# Fitting a nanobody to a helical face of an M15C peptidase

How do you hold on to a protein surface where oily side chains lie right beside charges and exposed backbone? Covering the oily part releases water, but any polar group buried along the way needs a new partner. That is the problem posed by this helical site on a Peptidase M15C domain-containing protein from a Xanthomonadales bacterium. Every structure and binding effect we will discuss is computed, and none is measured.

Here is the target: MTLRQKQSKFASMTALLIQVAYEQGYEMTIGDVWARSGHIRGSFHYKKLAIDLNLFKNGKYLKGTKAHELLGLFWESIGGTWGGRWQDGNHYSYGE

And here is our starting nanobody: EVQLVESGGGLVQAGGSLRLSCVASGITSLSVDMAWYRQPPGNERDWVATIFLGRPYYADSVKGRFTVSRDNAKNTLYLQMNSLEPEDTATYYCWDINRRIWGQGTLVTVSS

Co-folded model of the target and the binder:
């Protein structure tokens, strides 16, 4: 796949993830999607193949990797890479 | 030791159908959350379908043609594959999401 095709696949996967989150009673805001700095070297944010998502439930911001675990498992089940495996639980990426 | 065993693969003509099955060996039951992947010859594994929290999700390439389901009484995960095309040729694997274990695979070959 070309980079553009990977980005389109990533967008489709992200739509499913957000749908699952709202079905489970969460609300979200979108953090970083594309960045020129502020992420680790080789970050998929620089290729638009990663997204940071903030979780809320009942109006409360949910911090930490464990809060993302349900969504992380779903993301992995559809072929994504979830940052919770290295304690970056709001990070969702596609590639490699 | 828990093992997943797929079956139902084989040779089929384009336009045909196959039903794949996945069971756990021994006394262990399948997890609630399961997925199907496939690996075309010479390529990486690709996601096909997922049952997660009782709901099915499909890759765009198979949506409308494939149906994932499970029979809890038989402790069996199914993949019904209709309108098969040569591009569906692959080894198909079930994946236990919670245990993070792969099945051994079943080969599907679709001839034109």
């Amino acid at each position: 796949m070309t980079l553009r095709q990977k980005q389109s696949k990533f967008a489709s996967m992200t739509a499913l993830l957000i749908q699952v989150a709202y079905e489970q009673g969460y609300e979200m805001t979108i953090g970083d999607v594309w960045a020129r700095s502020g992420h680790i070297r080789g970050s998929f944010h620089y290729k638009k193949l990663a997204i940071d998502l903030n979780l809320f439930k009942n109006g409360k911001y949910l911090k930490g990797t464990k809060a993302h675990e349900l969504l992380g498992l779903f993301w992995e089940s559809i072929g994504g890479t979830w940052g919770g495996r290295w304690q970056d639980g709001n990070h969702y990426s596609y590639g490699e | 030791e828990v093992q997943l065993v797929e079956s139902g693969g084989g040779l089929v003509q384009a336009g045909g159908s196959l039903r794949l099955s996945c069971v756990a060996s021994g006394i262990t039951s399948l997890s609630v959350d399961m997925a199907w992947y496939r690996q075309p010859p010479g390529n990486e594994r690709d996601w096909v379908a997922t049952i997660f929290l009782g709901r099915p999700y499909y890759a765009d390439s198979v949506k409308g043609r494939f149906t994932v389901s499970r029979d809890n009484a038989k402790n069996t995960l199914y993949l019904q594959m209709n309108s098969l095309e040569p591009e569906d040729t692959a080894t198909y694997y079930c994946w236990d999401i919670n245990r993070r274990i792969w099945g051994q695979g079943t080969l599907v070959t679709v001839s034109s």

Numbering runs sequentially along each chain, without an antibody scheme. At the outset, the binder's CDR2 loop meets the target's Val20, Glu23, Leu70, Leu73 and Phe74, while CDR3 reaches Glu76 and Ser77. Framework residues Tyr37 and Trp47 hydrogen-bond to the target's backbone around Ser77. We compare each mutant with the parent, meaning the best design so far.

## R100D

The R100D mutant is predicted to bind less strongly. In CDR3, Arg100 forms a salt bridge with the target's Glu76, though it also sits near the like charge of Arg85. Aspartate finds no steady partner, and the binder's Tyr57 loses its hydrogen bond to Glu23. A new contact from the binder's Trp95 to Glu76 apparently cannot compensate.

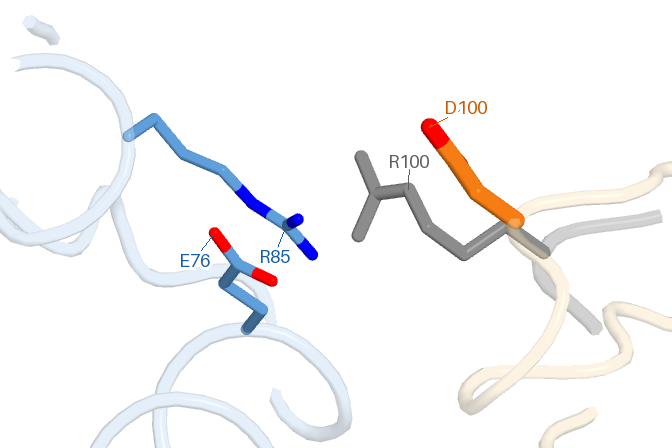
R100D beside the target's Glu76 and Arg85, with the old side chain gray, the new one orange and target residues blue. Here and below, any dashes link polar atoms that lie close in one sampled model; the text follows the consensus of the predictions, so the two can differ.

## Y57L

Following Y57L, the target is expected to be bound far worse than by the parent. Tyr57, in CDR2, rests against the target's Val20 and Phe74 and hydrogen-bonds to Glu23. With leucine the complex cannot be placed reliably, so we can only infer that being hydrophobic is not enough here.

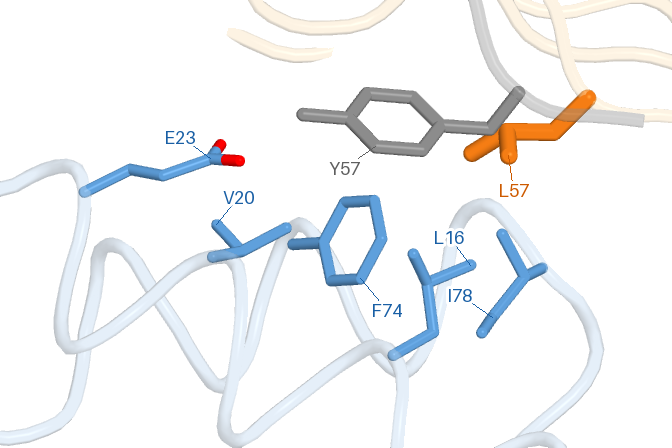
Y57L with the target's Leu16, Val20, Glu23 and Phe74.

## T50K/F52L/Y57F

With T50K/F52L/Y57F in CDR2, the modelled binder holds the target less well, and it docks differently. Lys50 hydrogen-bonds to the target's Ser77, whose backbone Thr50 used to bind. Leu52 keeps Leu73 and Phe74 but lets go of Leu70. Phe57 leaves Val20 and Glu23 to lie against Phe74, Ser77 and Ile78. We cannot single out one change as the cause.

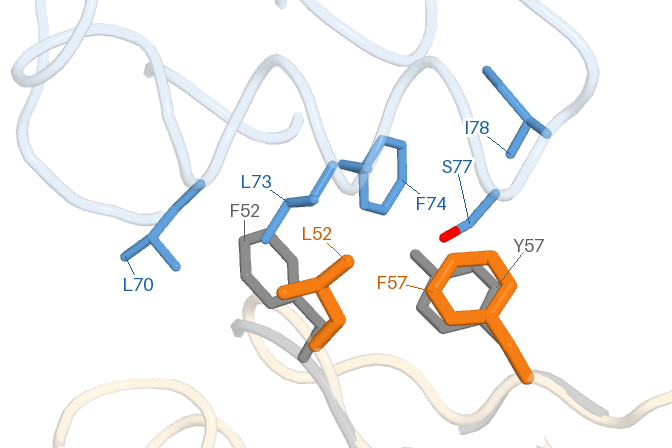
Y57F and F52L near the target's Leu70, Leu73, Phe74 and Ser77, with the old binder laid onto the new pose.

## Y57T

Y57T sends predicted binding far below the parent's. Threonine touches only the target's Leu16, giving up Val20, Phe74 and Glu23. It has a hydroxyl, as tyrosine does, but is probably too short to span this patch.

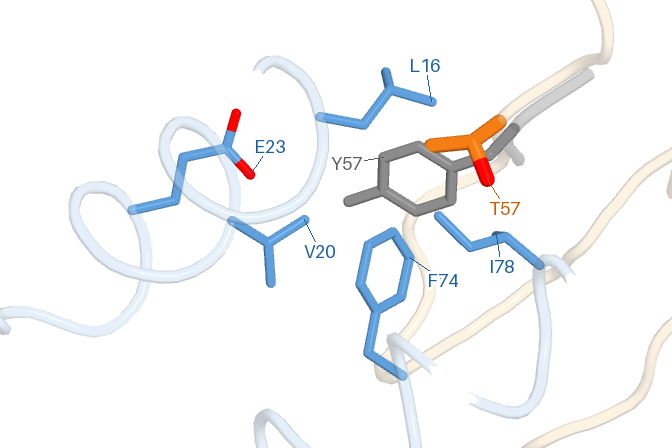
Y57T with the target's Leu16, Val20, Glu23 and Phe74.

## Y57I

Y57I is predicted to be very detrimental. Isoleucine reaches the target's Leu16 and Phe74 but misses Val20 and Glu23, and the binder's Arg100 loses its salt bridge to Glu76. Taken with leucine and threonine, this suggests that the patch prefers a broad, flat ring.

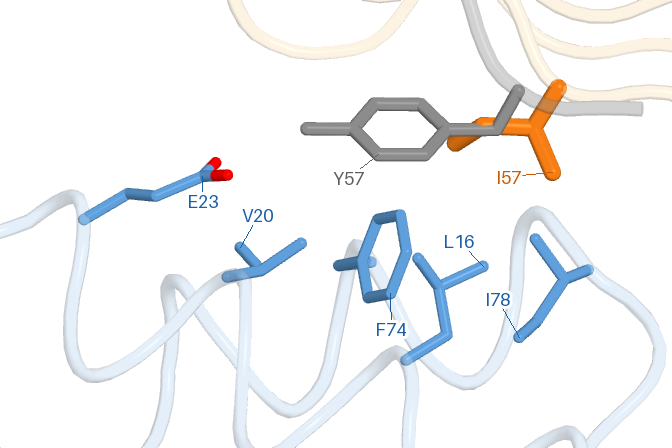
Y57I with the target's Leu16, Val20, Glu23 and Phe74.

## I97V

The I97V mutant is predicted to bind more strongly, and it becomes the parent. This CDR3 position touches the target's Leu73 and Ser77 both before and after, so the contacts do not explain the gain. Perhaps valine, one carbon smaller, fits more comfortably against the helix.

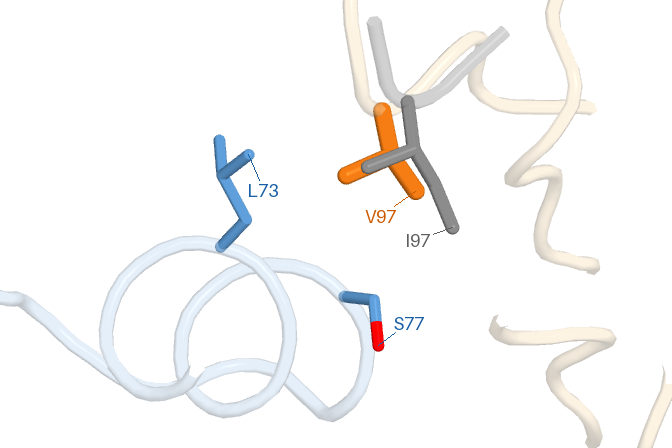
I97V beside the target's Leu73 and Ser77.

## F52W/R100E

Following F52W/R100E, we expect weaker binding than the parent's. Trp52 leaves the target's Leu73, extends to Val20, Gln24 and Leu71, and hydrogen-bonds to the backbone of Leu70. Glu100 pairs with Arg85 where arginine paired with Glu76. Elsewhere on the binder, Thr50 gains a hydrogen bond to Ser77 and Tyr57 loses its bond to Glu23. Notice that attractive new contacts need not add up to a better design.

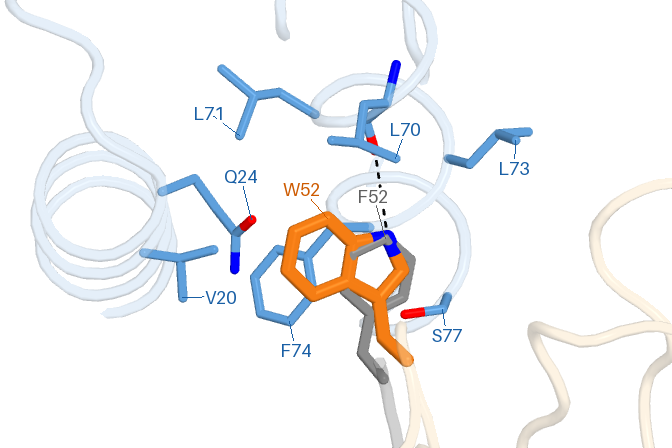
F52W among the target's Val20, Gln24, Leu70, Leu71 and Phe74.

## Y57N/V97D/R100Y

With Y57N/V97D/R100Y in place, computed binding is far weaker, and no dependable arrangement emerges. The binder gives up its ring against the target's Leu16, Val20 and Phe74, puts a charge where valine met Leu73, and removes Glu76's partner. Any of these could be costly.

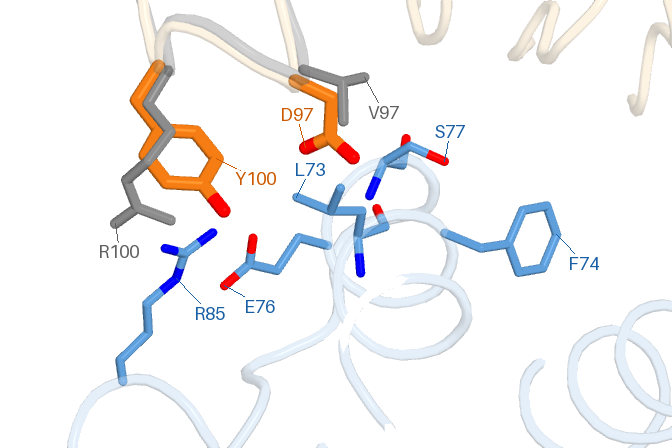
R100Y and V97D laid onto the earlier pose, near the target's Leu73, Glu76, Ser77 and Arg85.

## R55K/Y57F/N98H

R55K/Y57F/N98H raises predicted binding, and all three changes pass into the new parent. In CDR2, Lys55 preserves arginine's salt bridge to the target's Glu23. Phe57 still covers Leu16, Val20 and Phe74, without tyrosine's hydrogen bond. In CDR3, His98 only grazes Leu73, as asparagine did, and the binder's Thr50 stops resting against Ser77. The contacts offer no clear source for the gain, but the hydroxyl at 57 seems dispensable in this setting.

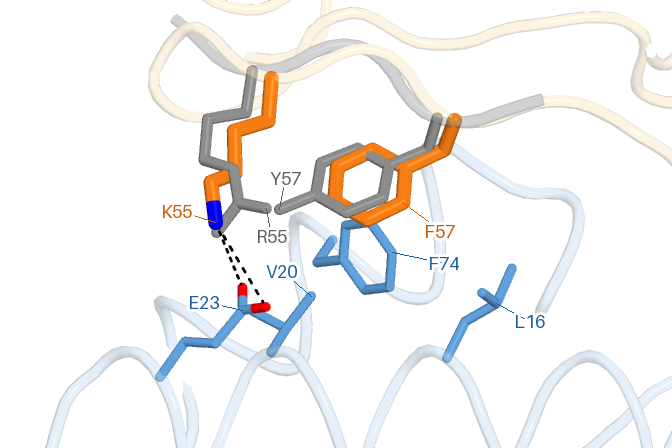
Y57F and R55K with the target's Leu16, Val20, Glu23 and Phe74.

## A35V/F52N

A35V/F52N is expected to be highly detrimental, and the mutant's position on the target is uncertain. Valine adds bulk in CDR1, where Ala35 just brushed the target's Ser77. Asparagine puts a polar amide where Phe52 covered Leu70, Leu73 and Phe74. That looks like a poor chemical match, although crowding at 35 may contribute.

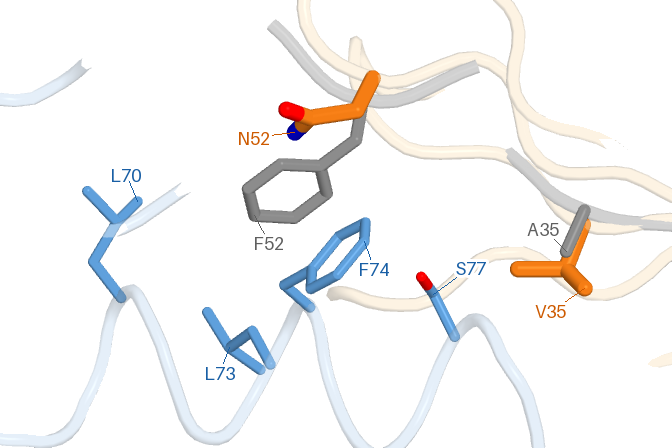
F52N and A35V laid onto the earlier pose, near the target's Leu70, Leu73, Phe74 and Ser77.

## L30S

The L30S mutant is predicted to bind about as strongly as the parent, which we keep. Neither leucine nor serine at this CDR1 position makes lasting contact with the target, which probably explains the indifference. The binder's Thr50 does settle back against Ser77.

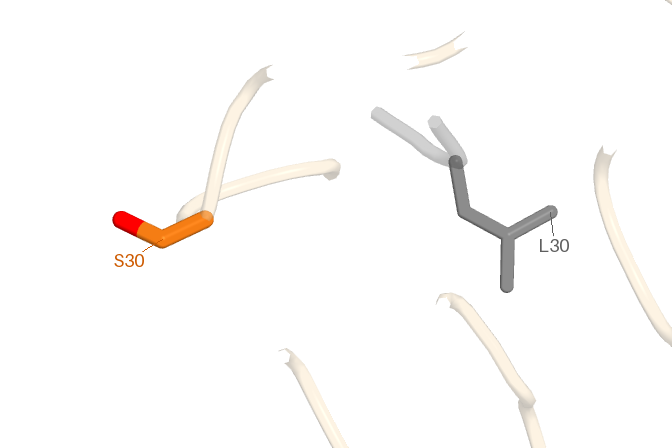
L30S, with the old binder laid onto the new pose and no target residue close enough to draw.

## F52L/L53A/F57H

Following F52L/L53A/F57H, the target is bound far worse in the prediction. Leu52 retains the target's Leu70, Leu73 and Phe74, but Ala53 scarcely reaches Leu70 and loses Gln24, while His57 loses Leu16. The binder's Tyr37 and Trp47 shed backbone hydrogen bonds, even as Thr50 and His98 gain contacts with Ser77 and Leu73. Reduced hydrophobic cover from CDR2 is a plausible explanation.

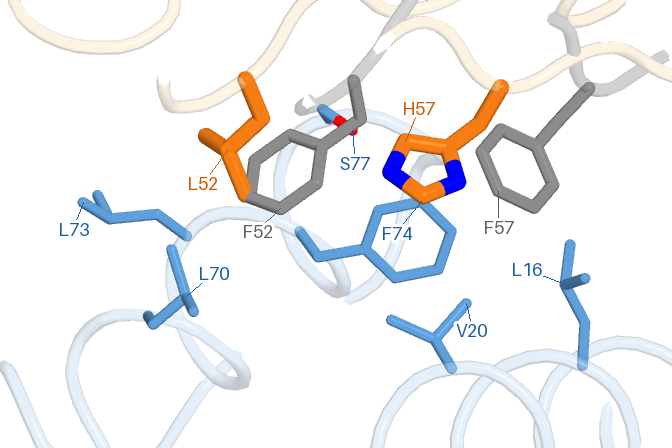
F52L and F57H with the target's Leu16, Val20, Leu70, Leu73 and Phe74.

## T50S

With T50S in place, the binder is predicted to hold the target far less well. Serine keeps threonine's hydrogen bond to the backbone of the target's Ser77 and also nestles against that residue. Only a methyl group is gone, and the contacts do not account for so large a loss.

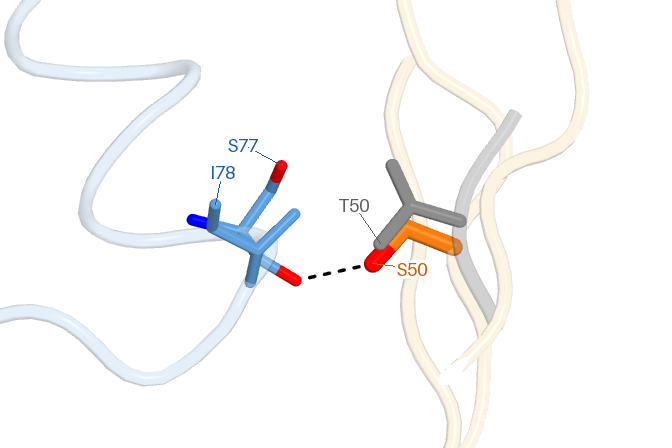
T50S beside the target's Ser77 and Ile78.

## F52Y/K55F/V97N

F52Y/K55F/V97N takes computed binding far below the parent's and leaves no trustworthy pose. The changes add a hydroxyl to the ring facing the target's Leu70, Leu73 and Phe74, remove the charge paired with Glu23, and set an amide by Leu73. Each seems mismatched, but we cannot separate their effects.

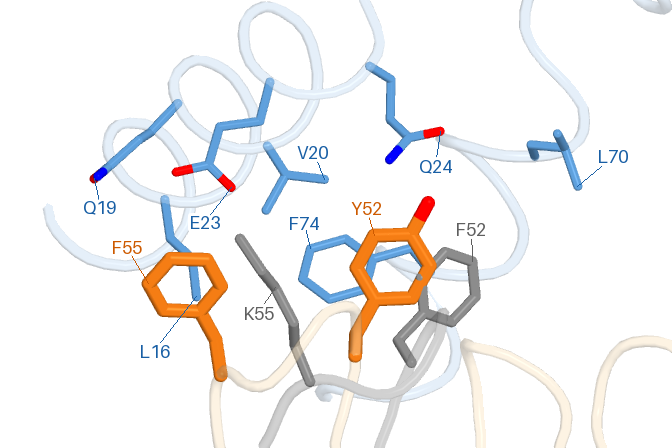
F52Y and K55F with the target's Val20, Glu23, Gln24, Leu70 and Phe74.

## K55R/V97F/R100P

K55R/V97F/R100P is predicted to be strongly detrimental, again without a reliable docking. Arginine at 55 has already paired with the target's Glu23 in earlier parents, so suspicion falls on CDR3. Phe97 may crowd Leu73, while Pro100 restricts the loop and cannot form a salt bridge with Glu76.

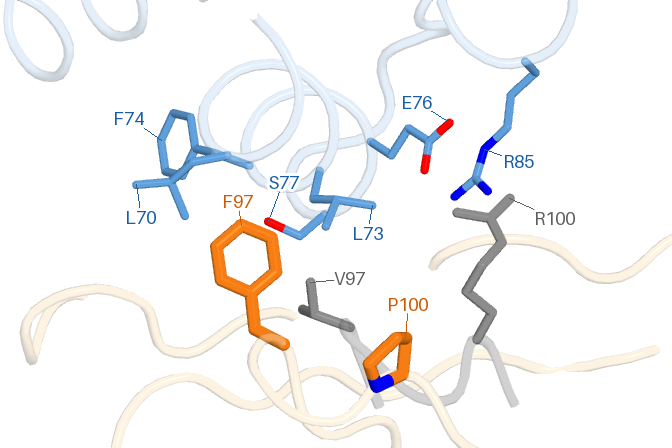
V97F and R100P near the target's Leu73, Glu76, Ser77 and Arg85.

## F52I/F57W

The F52I/F57W mutant is expected to bind about as strongly, so the parent stays. Ile52 covers the target's Leu70, Leu73 and Phe74, as phenylalanine did, and Trp57 keeps Val20 and Phe74 but loses Leu16. The binder's Tyr37 and Trp47 give up backbone hydrogen bonds, while Thr50 and Lys55 gain bonds to Ser77 and Gln24. These exchanges may roughly cancel.

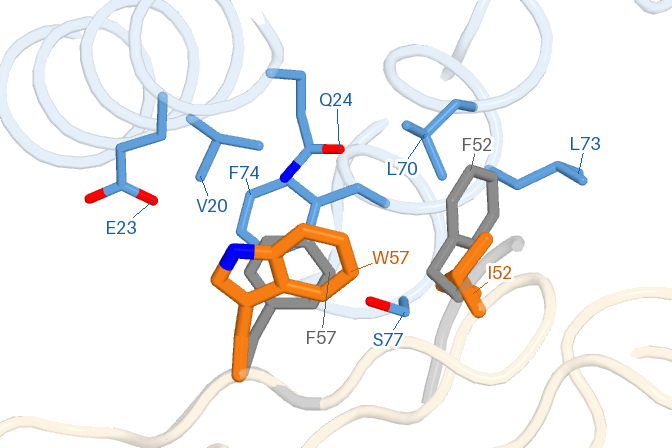
F52I and F57W near the target's Val20, Leu70, Leu73 and Phe74, with the old binder laid onto the new pose.

## T50S/F52I

Following T50S/F52I, the target is predicted to be bound better, and this mutant becomes the parent. The pose shifts. Ser50 hydrogen-bonds to the target's Ser77 itself in place of its backbone, and Ile52 adds Ser77 to its contacts with Leu70, Leu73 and Phe74. The binder's Tyr37 and Trp47 lose backbone bonds to Glu76 and Ser77, respectively, but now lean on Ile78 and Phe74, while Leu53 reaches Glu69.

Remember that T50S alone fares very badly. Its effect evidently depends on position 52, perhaps because the two smaller side chains together let the binder reseat.

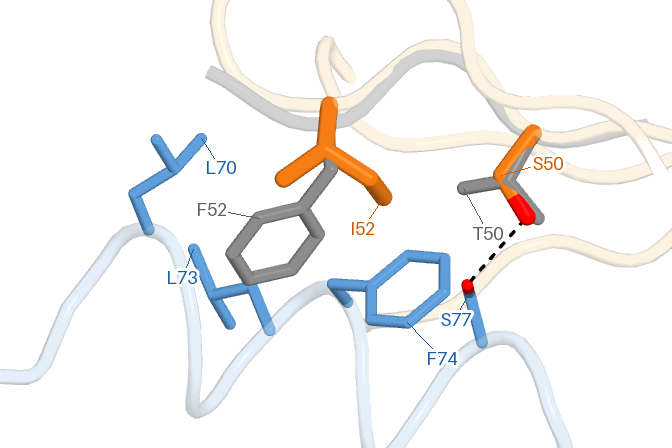
F52I and T50S near the target's Leu70, Leu73, Phe74 and Ser77, with the old binder laid onto the new pose.

## L53Q/K55Y/F57H

With L53Q/K55Y/F57H in place, modelled binding is weaker. Gln53 hydrogen-bonds to the target's Glu69 and keeps Leu70, but leaves Leu73. Tyr55 only skims Gln24 and Leu70, where lysine made a hydrogen bond and a close contact. His57 holds Val20 and Phe74 but loses Gln24 and Leu70. The new polar bond apparently does not repay the lost packing.

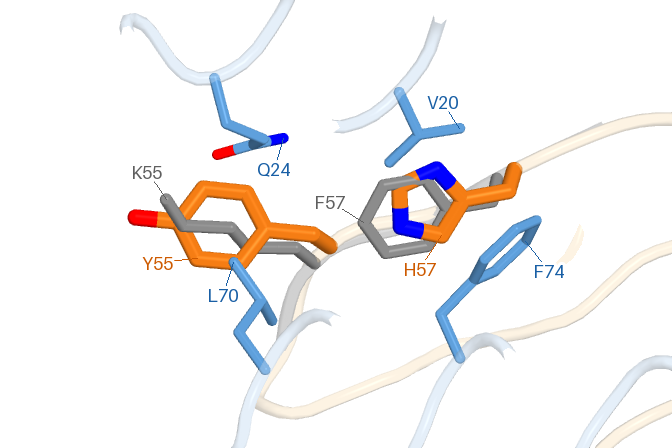
F57H and K55Y with the target's Val20, Gln24, Leu70 and Phe74.

## W95F

W95F leaves predicted binding about level, and we keep the parent. Either ring at this CDR3 position makes only glancing contact with the target's Glu76 and Ser77, so little seems to be at stake. The binder's Val97 picks up Glu76, while Ile52 lets go of Ser77.

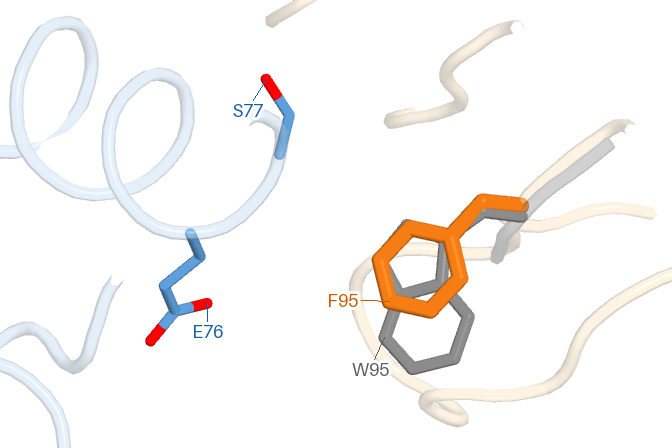
W95F beside the target's Glu76 and Ser77.

## The design with T50S/F52I/R55K/Y57F/I97V/N98H

Our best design carries these six changes. It is predicted to bind far better than the start, with a confidently modelled interface.

Here is its sequence: EVQLVESGGGLVQAGGSLRLSCVASGITSLSVDMAWYRQPPGNERDWVASIILGKPFYADSVKGRFTVSRDNAKNTLYLQMNSLEPEDTATYYCWDVHRRIWGQGTLVTVSS

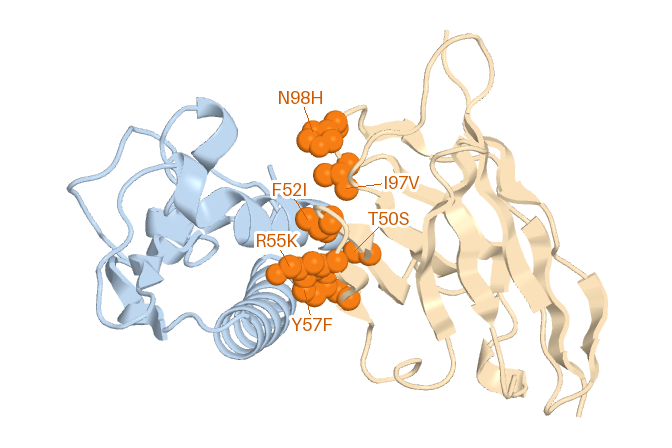
The final complex, with the target pale blue, the binder pale orange and side chains that differ from the start as orange spheres.

So what does this target want? The predictions favor hydrophobic cover from CDR2. The binder's Ile52 and Leu53 lie over the target's Leu70 and Leu73, and Phe57 spans Val20, Gln24, Leu70 and Phe74. At 57 they favor a large aromatic ring, and at 52 isoleucine paired with serine at 50. The framework extends this cover, with Trp47 against Leu16, Phe74 and Ile78, and Tyr37 touching Ile78 while bonding to the backbone of Ser77 and Gly79.

Around that core, the favored design has compact Val97 against the target's Ser77, and hydrogen bonds from Ser50 to Ser77, Lys55 to Gln24 and His98 to Arg85. Arg100 has no steady contact in the final model, though every mutant replacing it in the earlier pose fares worse.

The predictions discourage aliphatic or small polar residues at 57, aspartate at 100, and serine at 50 while Phe52 remains. More tentatively, since these changes come only in combinations, they discourage polar residues at 52, 53 and 97, histidine at 57, and a bulky ring at 97. Above all, they favor choosing neighboring side chains together, because the same change can help or hurt depending on what sits beside it.